Nanobody substitutions against a CENP-V/GFA domain-containing protein

The target, a CENP-V/GFA domain-containing protein from Pseudomonadota: MTKAALPDPPYRGGCLCGSVRYCYSGRPRTLIACHCLDCQKQTGATNLLTLIGDRVAFTHEQGDVVRYRKTADSGRFADYVRCAQCGVRVWHEPLAAPEYCFIAVGTLDDPSWVVPVAHIWTSRAAPSAQIPPDAYATPQSPAADRSDLFAAFDRTYPR

The starting nanobody, numbered sequentially along its chain: ELQLVESGGGLVQAGGSLTVSCAASGFTFSDYRMHWSRQAPGKERELVATIYDDGPIGYADTVKGRFTISRDNAKNTLYLQMNSLKPEDTAMYYCARVGSRTTSKFYWGQGTQVTVSG

Predicted structure:
Amino acid sequence: MTKAALPDPPYRGGCLCGSVRYCYSGRPRTLIACHCLDCQKQTGATNLLTLIGDRVAFTHEQGDVVRYRKTADSGRFADYVRCAQCGVRVWHEPLAAPEYCFIAVGTLDDPSWVVPVAHIWTSRAAPSAQIPPDAYATPQSPAADRSDLFAAFDRTYPR
Amino acid sequence: ELQLVESGGGLVQAGGSLTVSCAASGFTFSDYRMHWSRQAPGKERELVATIYDDGPIGYADTVKGRFTISRDNAKNTLYLQMNSLKPEDTAMYYCARVGSRTTSKFYWGQGTQVTVSG
Repeated sequence: MTKAALPDPPYRGGCLCGSVRYCYSGRPRTLIACHCLDCQKQTGATNLLTLIGDRVAFTHEQGDVVRYRKTADSGRFADYVRCAQCGVRVWHEPLAAPEYCFIAVGTLDDPSWVVPVAHIWTSRAAPSAQIPPDAYATPQSPAADRSDLFAAFDRTYPR
Repeated sequence: ELQLVESGGGLVQAGGSLTVSCAASGFTFSDYRMHWSRQAPGKERELVATIYDDGPIGYADTVKGRFTISRDNAKNTLYLQMNSLKPEDTAMYYCARVGSRTTSKFYWGQGTQVTVSG
């Protein structure tokens, strides 16, 4: 477990071309790495580092976005949100979890402090993935209410 | 010009029901995703429910099964039916216009107070 200090909010970011800007003004709920195949496909990387926060503290400040909706057989979906100009994937919006925001950490203005406290879908992780042996990890999805992910964060960054 | 005016709040006993509504004007209501949020005294504002312009609905875990969000695009009105109310549901309830296909910017109403006694 790291003892590194959590930077104070706000956390600002945006797309590559500068058109889309956003701001997260709250404390992060958690910081995760998702290794699922959808995250791999959506990013072209081996995993997606995500800051999960409270949706009401997330502000889309400027710039036009486009949404790609991926729908499950149940009718549940997530919208993958990208800059309309440069295509960078900035956040996503799952229907099942509307109270949270899901920021792609690579789009923060300064992502250098981010270390994931949890790894999910590790059964799909690339062979080259280095998942710390003492990090919270699950081979598949987290708890439905994400309590395990939030607990991992609070253990790493006590109030 | 943009206006979101909540109404229908009041005092209700635990276990009771209440419907709040939000009258929208100054924009094309049917184009936008809408939210209900709430803020209890001394607490941070939290999202309660969302409804997309094309119909899909999501709920925060704390209200699933008890609350129902709906919209009437012909009347430019958003609704929240609240059943099985608990004292923990006591809060100021806010209507929000969230976004269209190309934006996610919030615009908030002034709120309507719901107080659950007992």

Structures and outcomes alike are computed rather than measured, with each change in binding reflecting how a structure prediction model rates that variant's interface.

Trial 1. The binder's CDR2 takes tryptophan in place of Pro56 and arginine in place of Ile57. Pro56 rests against target Phe77 and Leu95, while Ile57 only grazes Leu95. The variant scores far below the starting design, which remains the running best. The model cannot place it reliably, so its contacts are unknown. Losing a compact, rigid ring may spoil the hydrophobic fit, but the two substitutions cannot be judged separately.

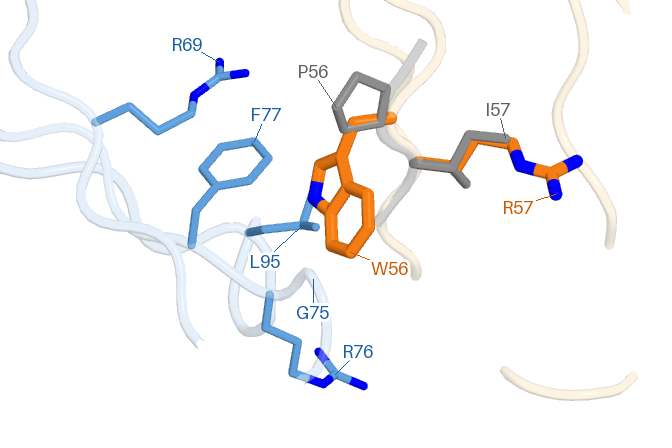
Trp56 and Arg57 (orange) laid onto the earlier pose with Pro56 and Ile57 (gray), near target residues (blue) including Phe77 and Leu95. Dashes in these pictures mark polar contacts in a single prediction; the text counts only contacts that most of the models share.

Trial 2. CDR3 takes serine in place of Thr102, whose backbone hydrogen-bonds to that of target Val65. The variant scores about level with the running best and is not kept. Serine makes the same bond, as is reasonable for a main-chain interaction that does not involve threonine's methyl group.

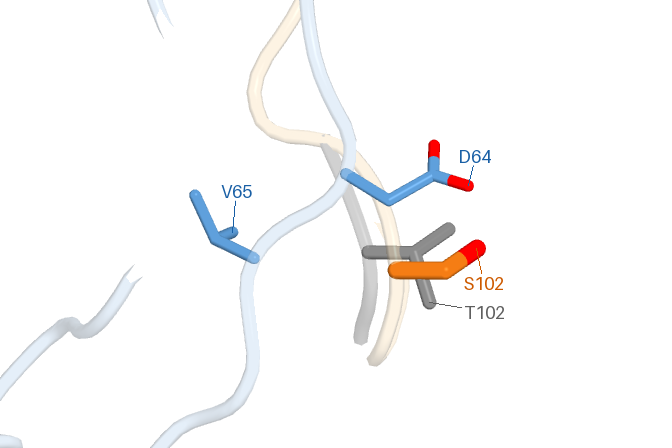
Serine in place of Thr102, beside target Asp64 and Val65.

Trial 3. Leucine in place of Tyr52 in CDR2 comes with glutamine in place of Lys105 in CDR3. Tyr52 lies against target Phe77 and Leu95, and Lys105 just reaches target His60. This variant is predicted to bind far more weakly than the running best and is dropped. No dependable complex emerges. Tyr52 has more contact to lose, though this pair alone cannot show which substitution matters.

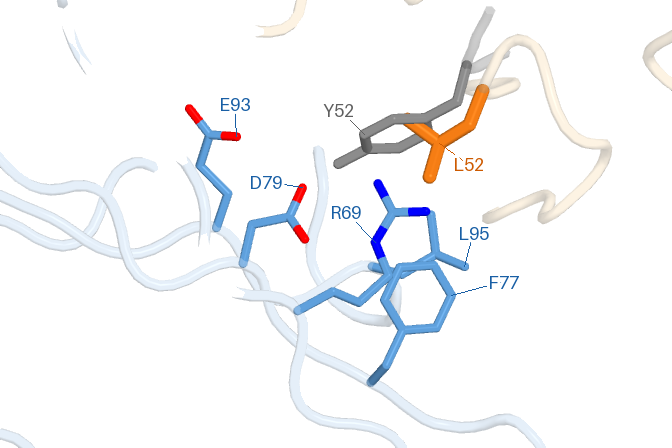
Leucine in place of Tyr52, with target residues including Phe77 and Leu95.

Trial 4. CDR2 receives histidine in place of Tyr59, which skims target Ala96, Pro98 and Glu99. By the model, binding is about as likely as before, and the running best stands. Histidine still brushes Pro98 and Glu99, suggesting that either ring can serve at this peripheral position.

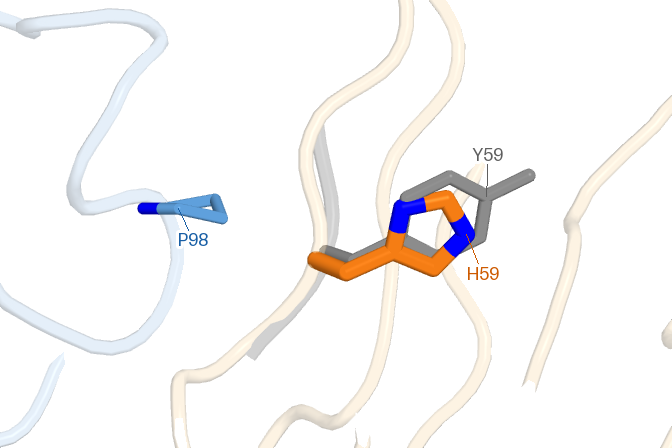
Histidine in place of Tyr59, near target Pro98.

Trial 5. Tryptophan in place of Tyr52 enlarges the CDR2 ring that meets target Phe77 and Leu95. The variant scores below the running best and is set aside. Its position on the target is uncertain. Tryptophan is aromatic too, so the difficulty may be its bulk or the missing tyrosine hydroxyl.

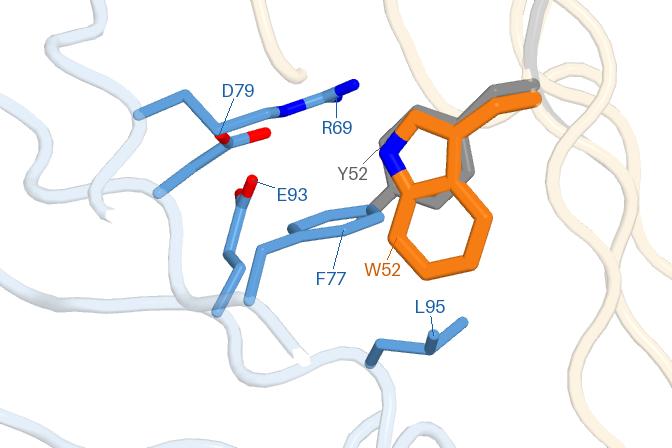
Tryptophan in place of Tyr52, among target Arg69, Phe77, Asp79, Glu93 and Leu95.

Trial 6. The substitution is isoleucine in place of Gly58, a CDR2 residue in faint contact with target Leu95 and Pro98. The model makes this variant less likely to bind than the running best, so glycine stays. There is no trustworthy arrangement to inspect. A branched side chain might crowd the target or restrict a backbone shape that glycine allows.

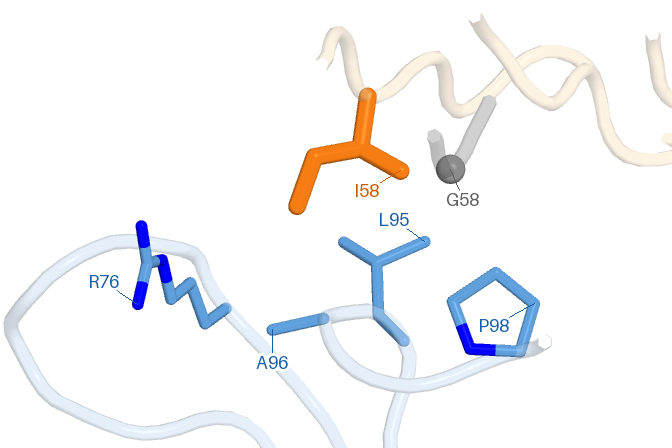
Isoleucine in place of Gly58, near target Arg76, Leu95, Ala96 and Pro98.

Trial 7. Leucine in place of Tyr52 now appears alone, at the CDR2 contact with target Phe77 and Leu95. It scores far below the running best and is discarded. Again the model settles on no clear complex. This substitution is enough to produce a loss like that of trial 3. Hydrophobicity alone seems insufficient, perhaps because leucine lacks tyrosine's flat face and reach.

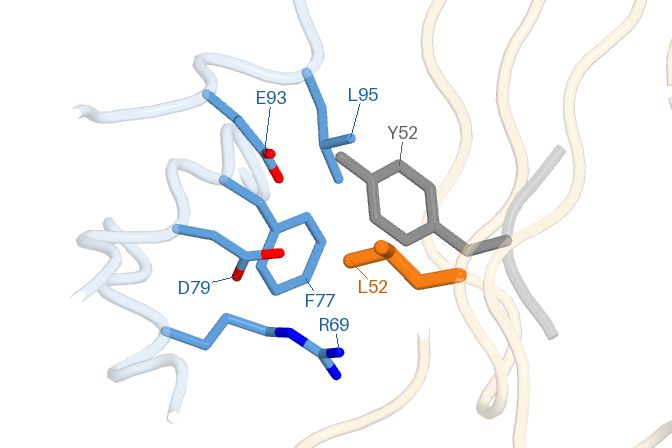
Leucine in place of Tyr52, among target Arg69, Phe77, Asp79, Glu93 and Leu95.

Trial 8. The binder takes asparagine in place of Asp54, the CDR2 residue that forms a salt bridge with target Arg69. Predicted binding is far weaker, and the running best keeps its aspartate. The new contacts cannot be read reliably. Because asparagine has nearly the same shape but is neutral, the negative charge is probably what counts.

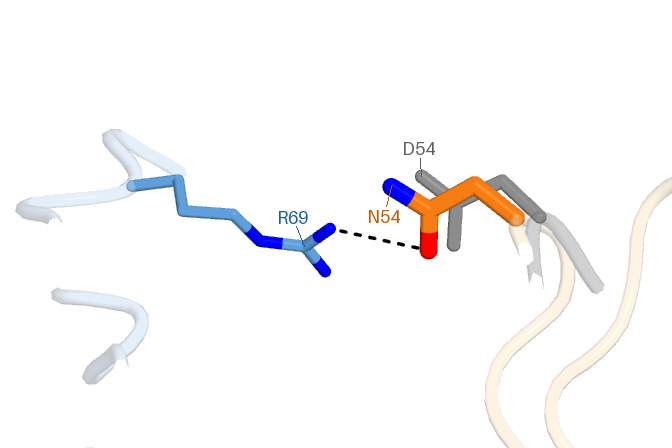
Asparagine in place of binder Asp54, beside target Arg69.

Trial 9. Isoleucine in place of Pro56 in CDR2 is paired with serine in place of Arg101 in CDR3. The proline sits against target Phe77 and Leu95, and the backbone of Arg101 hydrogen-bonds to target Arg67. By the model, the pair is far less likely to bind than the running best, and neither is kept. The binder's placement is unresolved. Both variants lacking Pro56 fare badly, which hints that its ring matters, but each carries a second substitution.

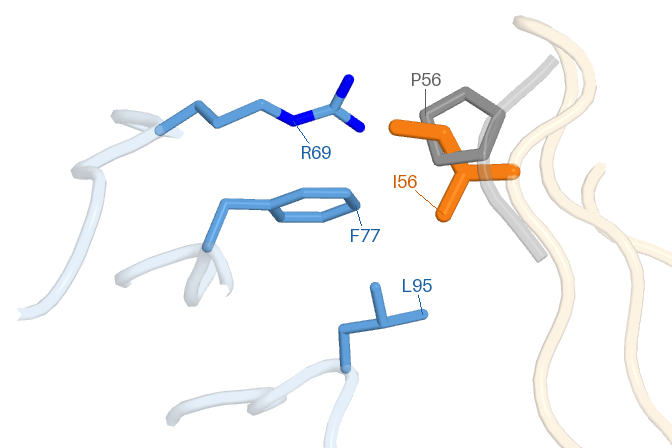
Isoleucine in place of Pro56, near target Arg69, Phe77 and Leu95.

Trial 10. This trial combines tryptophan in place of Tyr52 with tyrosine in place of Ser104. Tyr52 meets target Phe77 and Leu95, while Ser104 in CDR3 leans on target His60 and hydrogen-bonds to it through the binder's backbone. The variant scores far below the running best and is dropped. It yields no credible complex. The loss exceeds that from Trp52 alone, so a large ring at 104 may add crowding, at least in this combination.

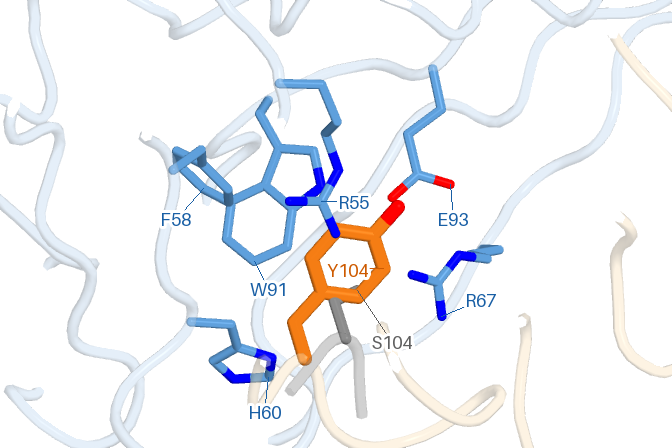
Tyrosine in place of Ser104, with target residues including Arg55, His60 and Arg67.

Trial 11. CDR2 takes threonine in place of Ile57, which lightly brushes target Leu95. The variant is predicted to bind more tightly and becomes the running best. Threonine has the same marginal contact, so the contacts do not explain the gain. A smaller, polar side chain may suit a position so little engaged with the target.

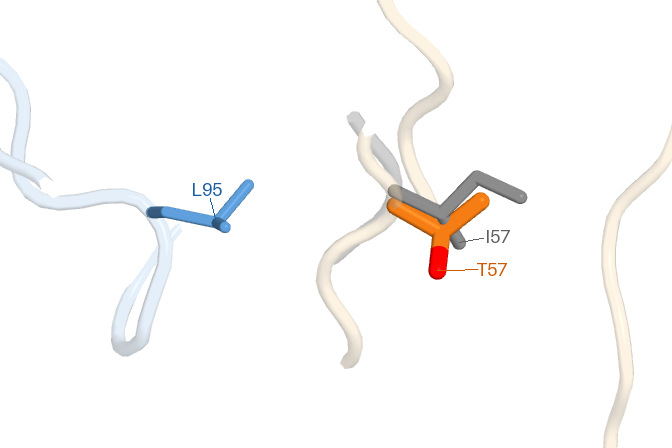
Threonine in place of Ile57, near target Leu95.

Trial 12. Phenylalanine in place of Tyr52 comes with arginine in place of Gly58, both in CDR2. Tyr52 presses on target Phe77 and Leu95, and Gly58 grazes target Leu95 and Pro98. The result scores far below the running best and is not carried forward. Its binding geometry is uncertain. The lost hydroxyl, a long charged side chain at 58, or both could be responsible.

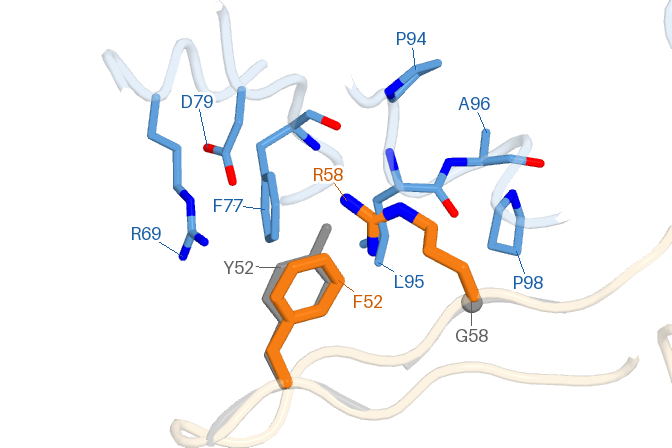
Phenylalanine in place of Tyr52 and arginine in place of Gly58, laid onto the earlier pose near target Phe77, Leu95 and Pro98.

Trial 13. CDR3 receives serine in place of Thr103 and isoleucine in place of Phe106. Thr103 scarcely contacts target His60, while Phe106 lies against target Arg55 and Val56. By the model, this variant is more likely to bind, and both substitutions join Thr57 in the running best. The backbone of Ser103 now hydrogen-bonds to target Arg67, and Ile106 rests on Arg55 but no longer on Val56. Smaller side chains may let the loop settle differently, though neither can be credited alone.

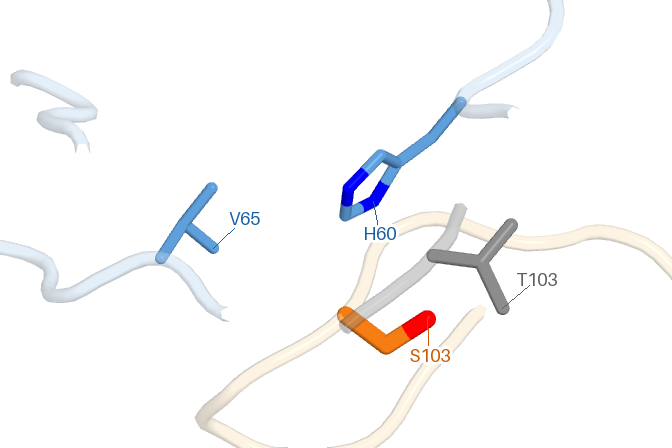
Serine in place of Thr103, with the old binder laid onto the new pose near target His60 and Val65.

Trial 14. Glutamate in place of Val98 puts an acid at a CDR3 position that only just reaches target Arg55. The variant scores above the running best and replaces it. Glu98 forms a salt bridge with Arg55, and binder Ser104 gains a hydrogen bond to the backbone of target His60. Meanwhile, binder Arg101 and Ser103 lose their backbone bonds to target Arg67, binder Thr102 loses its bond to target Val65, and binder Arg33 comes near the like-charged Arg67. The charge pairing plausibly helps, but the gain may belong to the whole rearrangement.

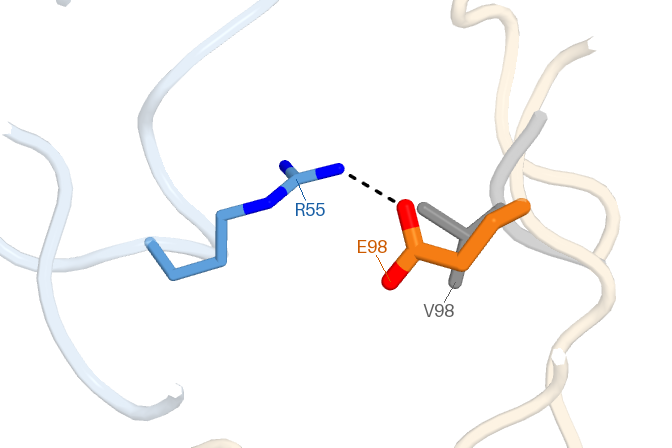
Glutamate in place of Val98, beside target Arg55.

Trial 15. Alanine in place of Glu98 removes the CDR3 carboxylate paired with target Arg55. Predicted binding is essentially unchanged, and the running best retains glutamate. Alanine hardly reaches Arg55, but the backbones of binder Ser100 and Arg101 bond to target Arg67, and binder Arg45 meets target Val56. Binder Arg33 is no longer close to Arg67, while binder Lys64 and Ser104 lose their bonds to the target backbone. These exchanges may offset the missing salt bridge, which appears dispensable. Part of the previous gain may instead come from removing valine.

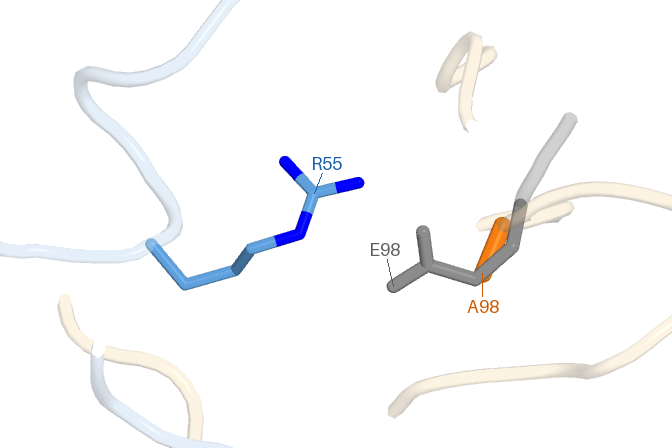
Alanine in place of Glu98, beside target Arg55.

Trial 16. CDR3 takes arginine in place of Lys105, which has only glancing contact with target His60. The variant scores about the same as the running best, so lysine stays. Arginine is equally peripheral, and exchanging one positive side chain for another probably changes little that the target encounters.

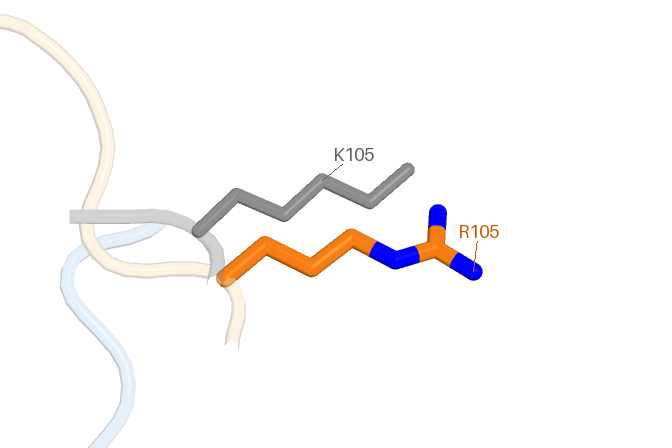
Arginine in place of Lys105, with no target residue near enough to be drawn.

Trial 17. Histidine in place of Thr102 accompanies alanine in place of Ser104 in CDR3. Thr102 now rests against target Asp64, while Ser104 lies on target His60 and bonds to its backbone. The model finds binding neither more nor less likely to any clear degree, and the running best is unchanged. His102 and Ala104 keep the same neighbors, but the hydrogen bond disappears with the serine hydroxyl. Either that bond contributes little or histidine compensates.

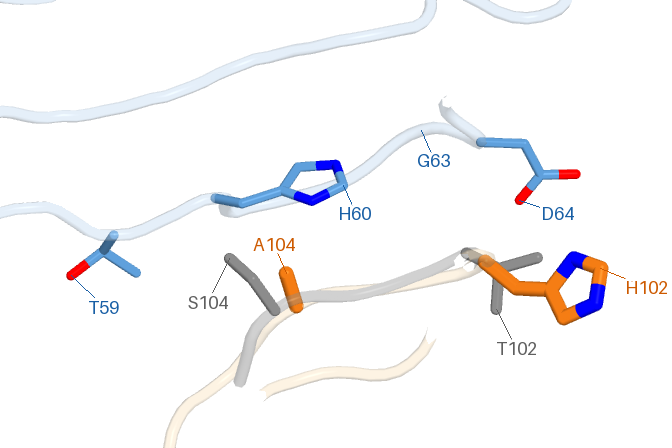
Histidine in place of Thr102 and alanine in place of Ser104, near target Thr59, His60, Gly63 and Asp64.

Trial 18. The binder takes tyrosine in place of Asp54, the CDR2 salt-bridge partner of target Arg69. It is predicted to bind far more weakly than the running best and is not kept. Tyrosine lies against Arg69 and hydrogen-bonds to it, yet these contacts apparently cannot replace the charge pair. As with asparagine, a neutral residue serves poorly here.

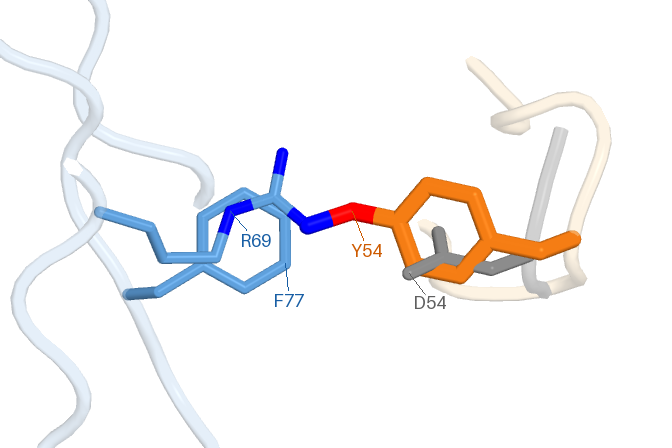
Tyrosine in place of binder Asp54, near target Arg69 and Phe77.

The overall best design comes from trial 14, carries Thr57, Glu98, Ser103 and Ile106, and scores far above the start, with a confidently predicted interface: ELQLVESGGGLVQAGGSLTVSCAASGFTFSDYRMHWSRQAPGKERELVATIYDDGPTGYADTVKGRFTISRDNAKNTLYLQMNSLKPEDTAMYYCAREGSRTSSKIYWGQGTQVTVSG

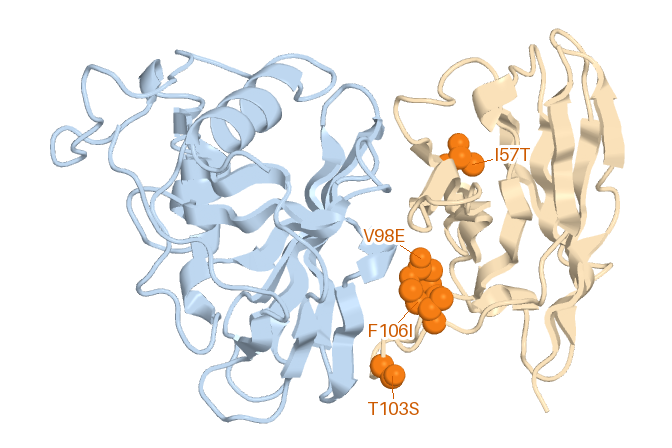
The whole final complex, with the target pale blue, the binder pale orange and the side chains that differ from the start as orange spheres.

The predictions favor a binder anchored by CDR2. Position 54 needs a negative charge facing target Arg69, and position 52 prefers tyrosine to leucine or tryptophan against target Phe77 and Leu95. Binder Pro56 shares that hydrophobic patch and is probably worth keeping, although it is never changed alone. Threonine is favored at 57 and glycine at 58. The modelled interface also includes untested contacts, among them binder Arg33 paired with target Glu93, and binder Leu47 and Thr50 against target Pro98.

In CDR3, the predictions allow more freedom. Glutamate at 98 complements target Arg55, though alanine does about as well, and Ser103 and Ile106 are favored as a pair. Position 104 appears best kept small beside target His60, while 102 and 105 tolerate conservative substitutions. The changes to avoid, by the model, are neutralizing binder Asp54, replacing Tyr52, and adding bulk at 58 or, less certainly, at 56 and 104.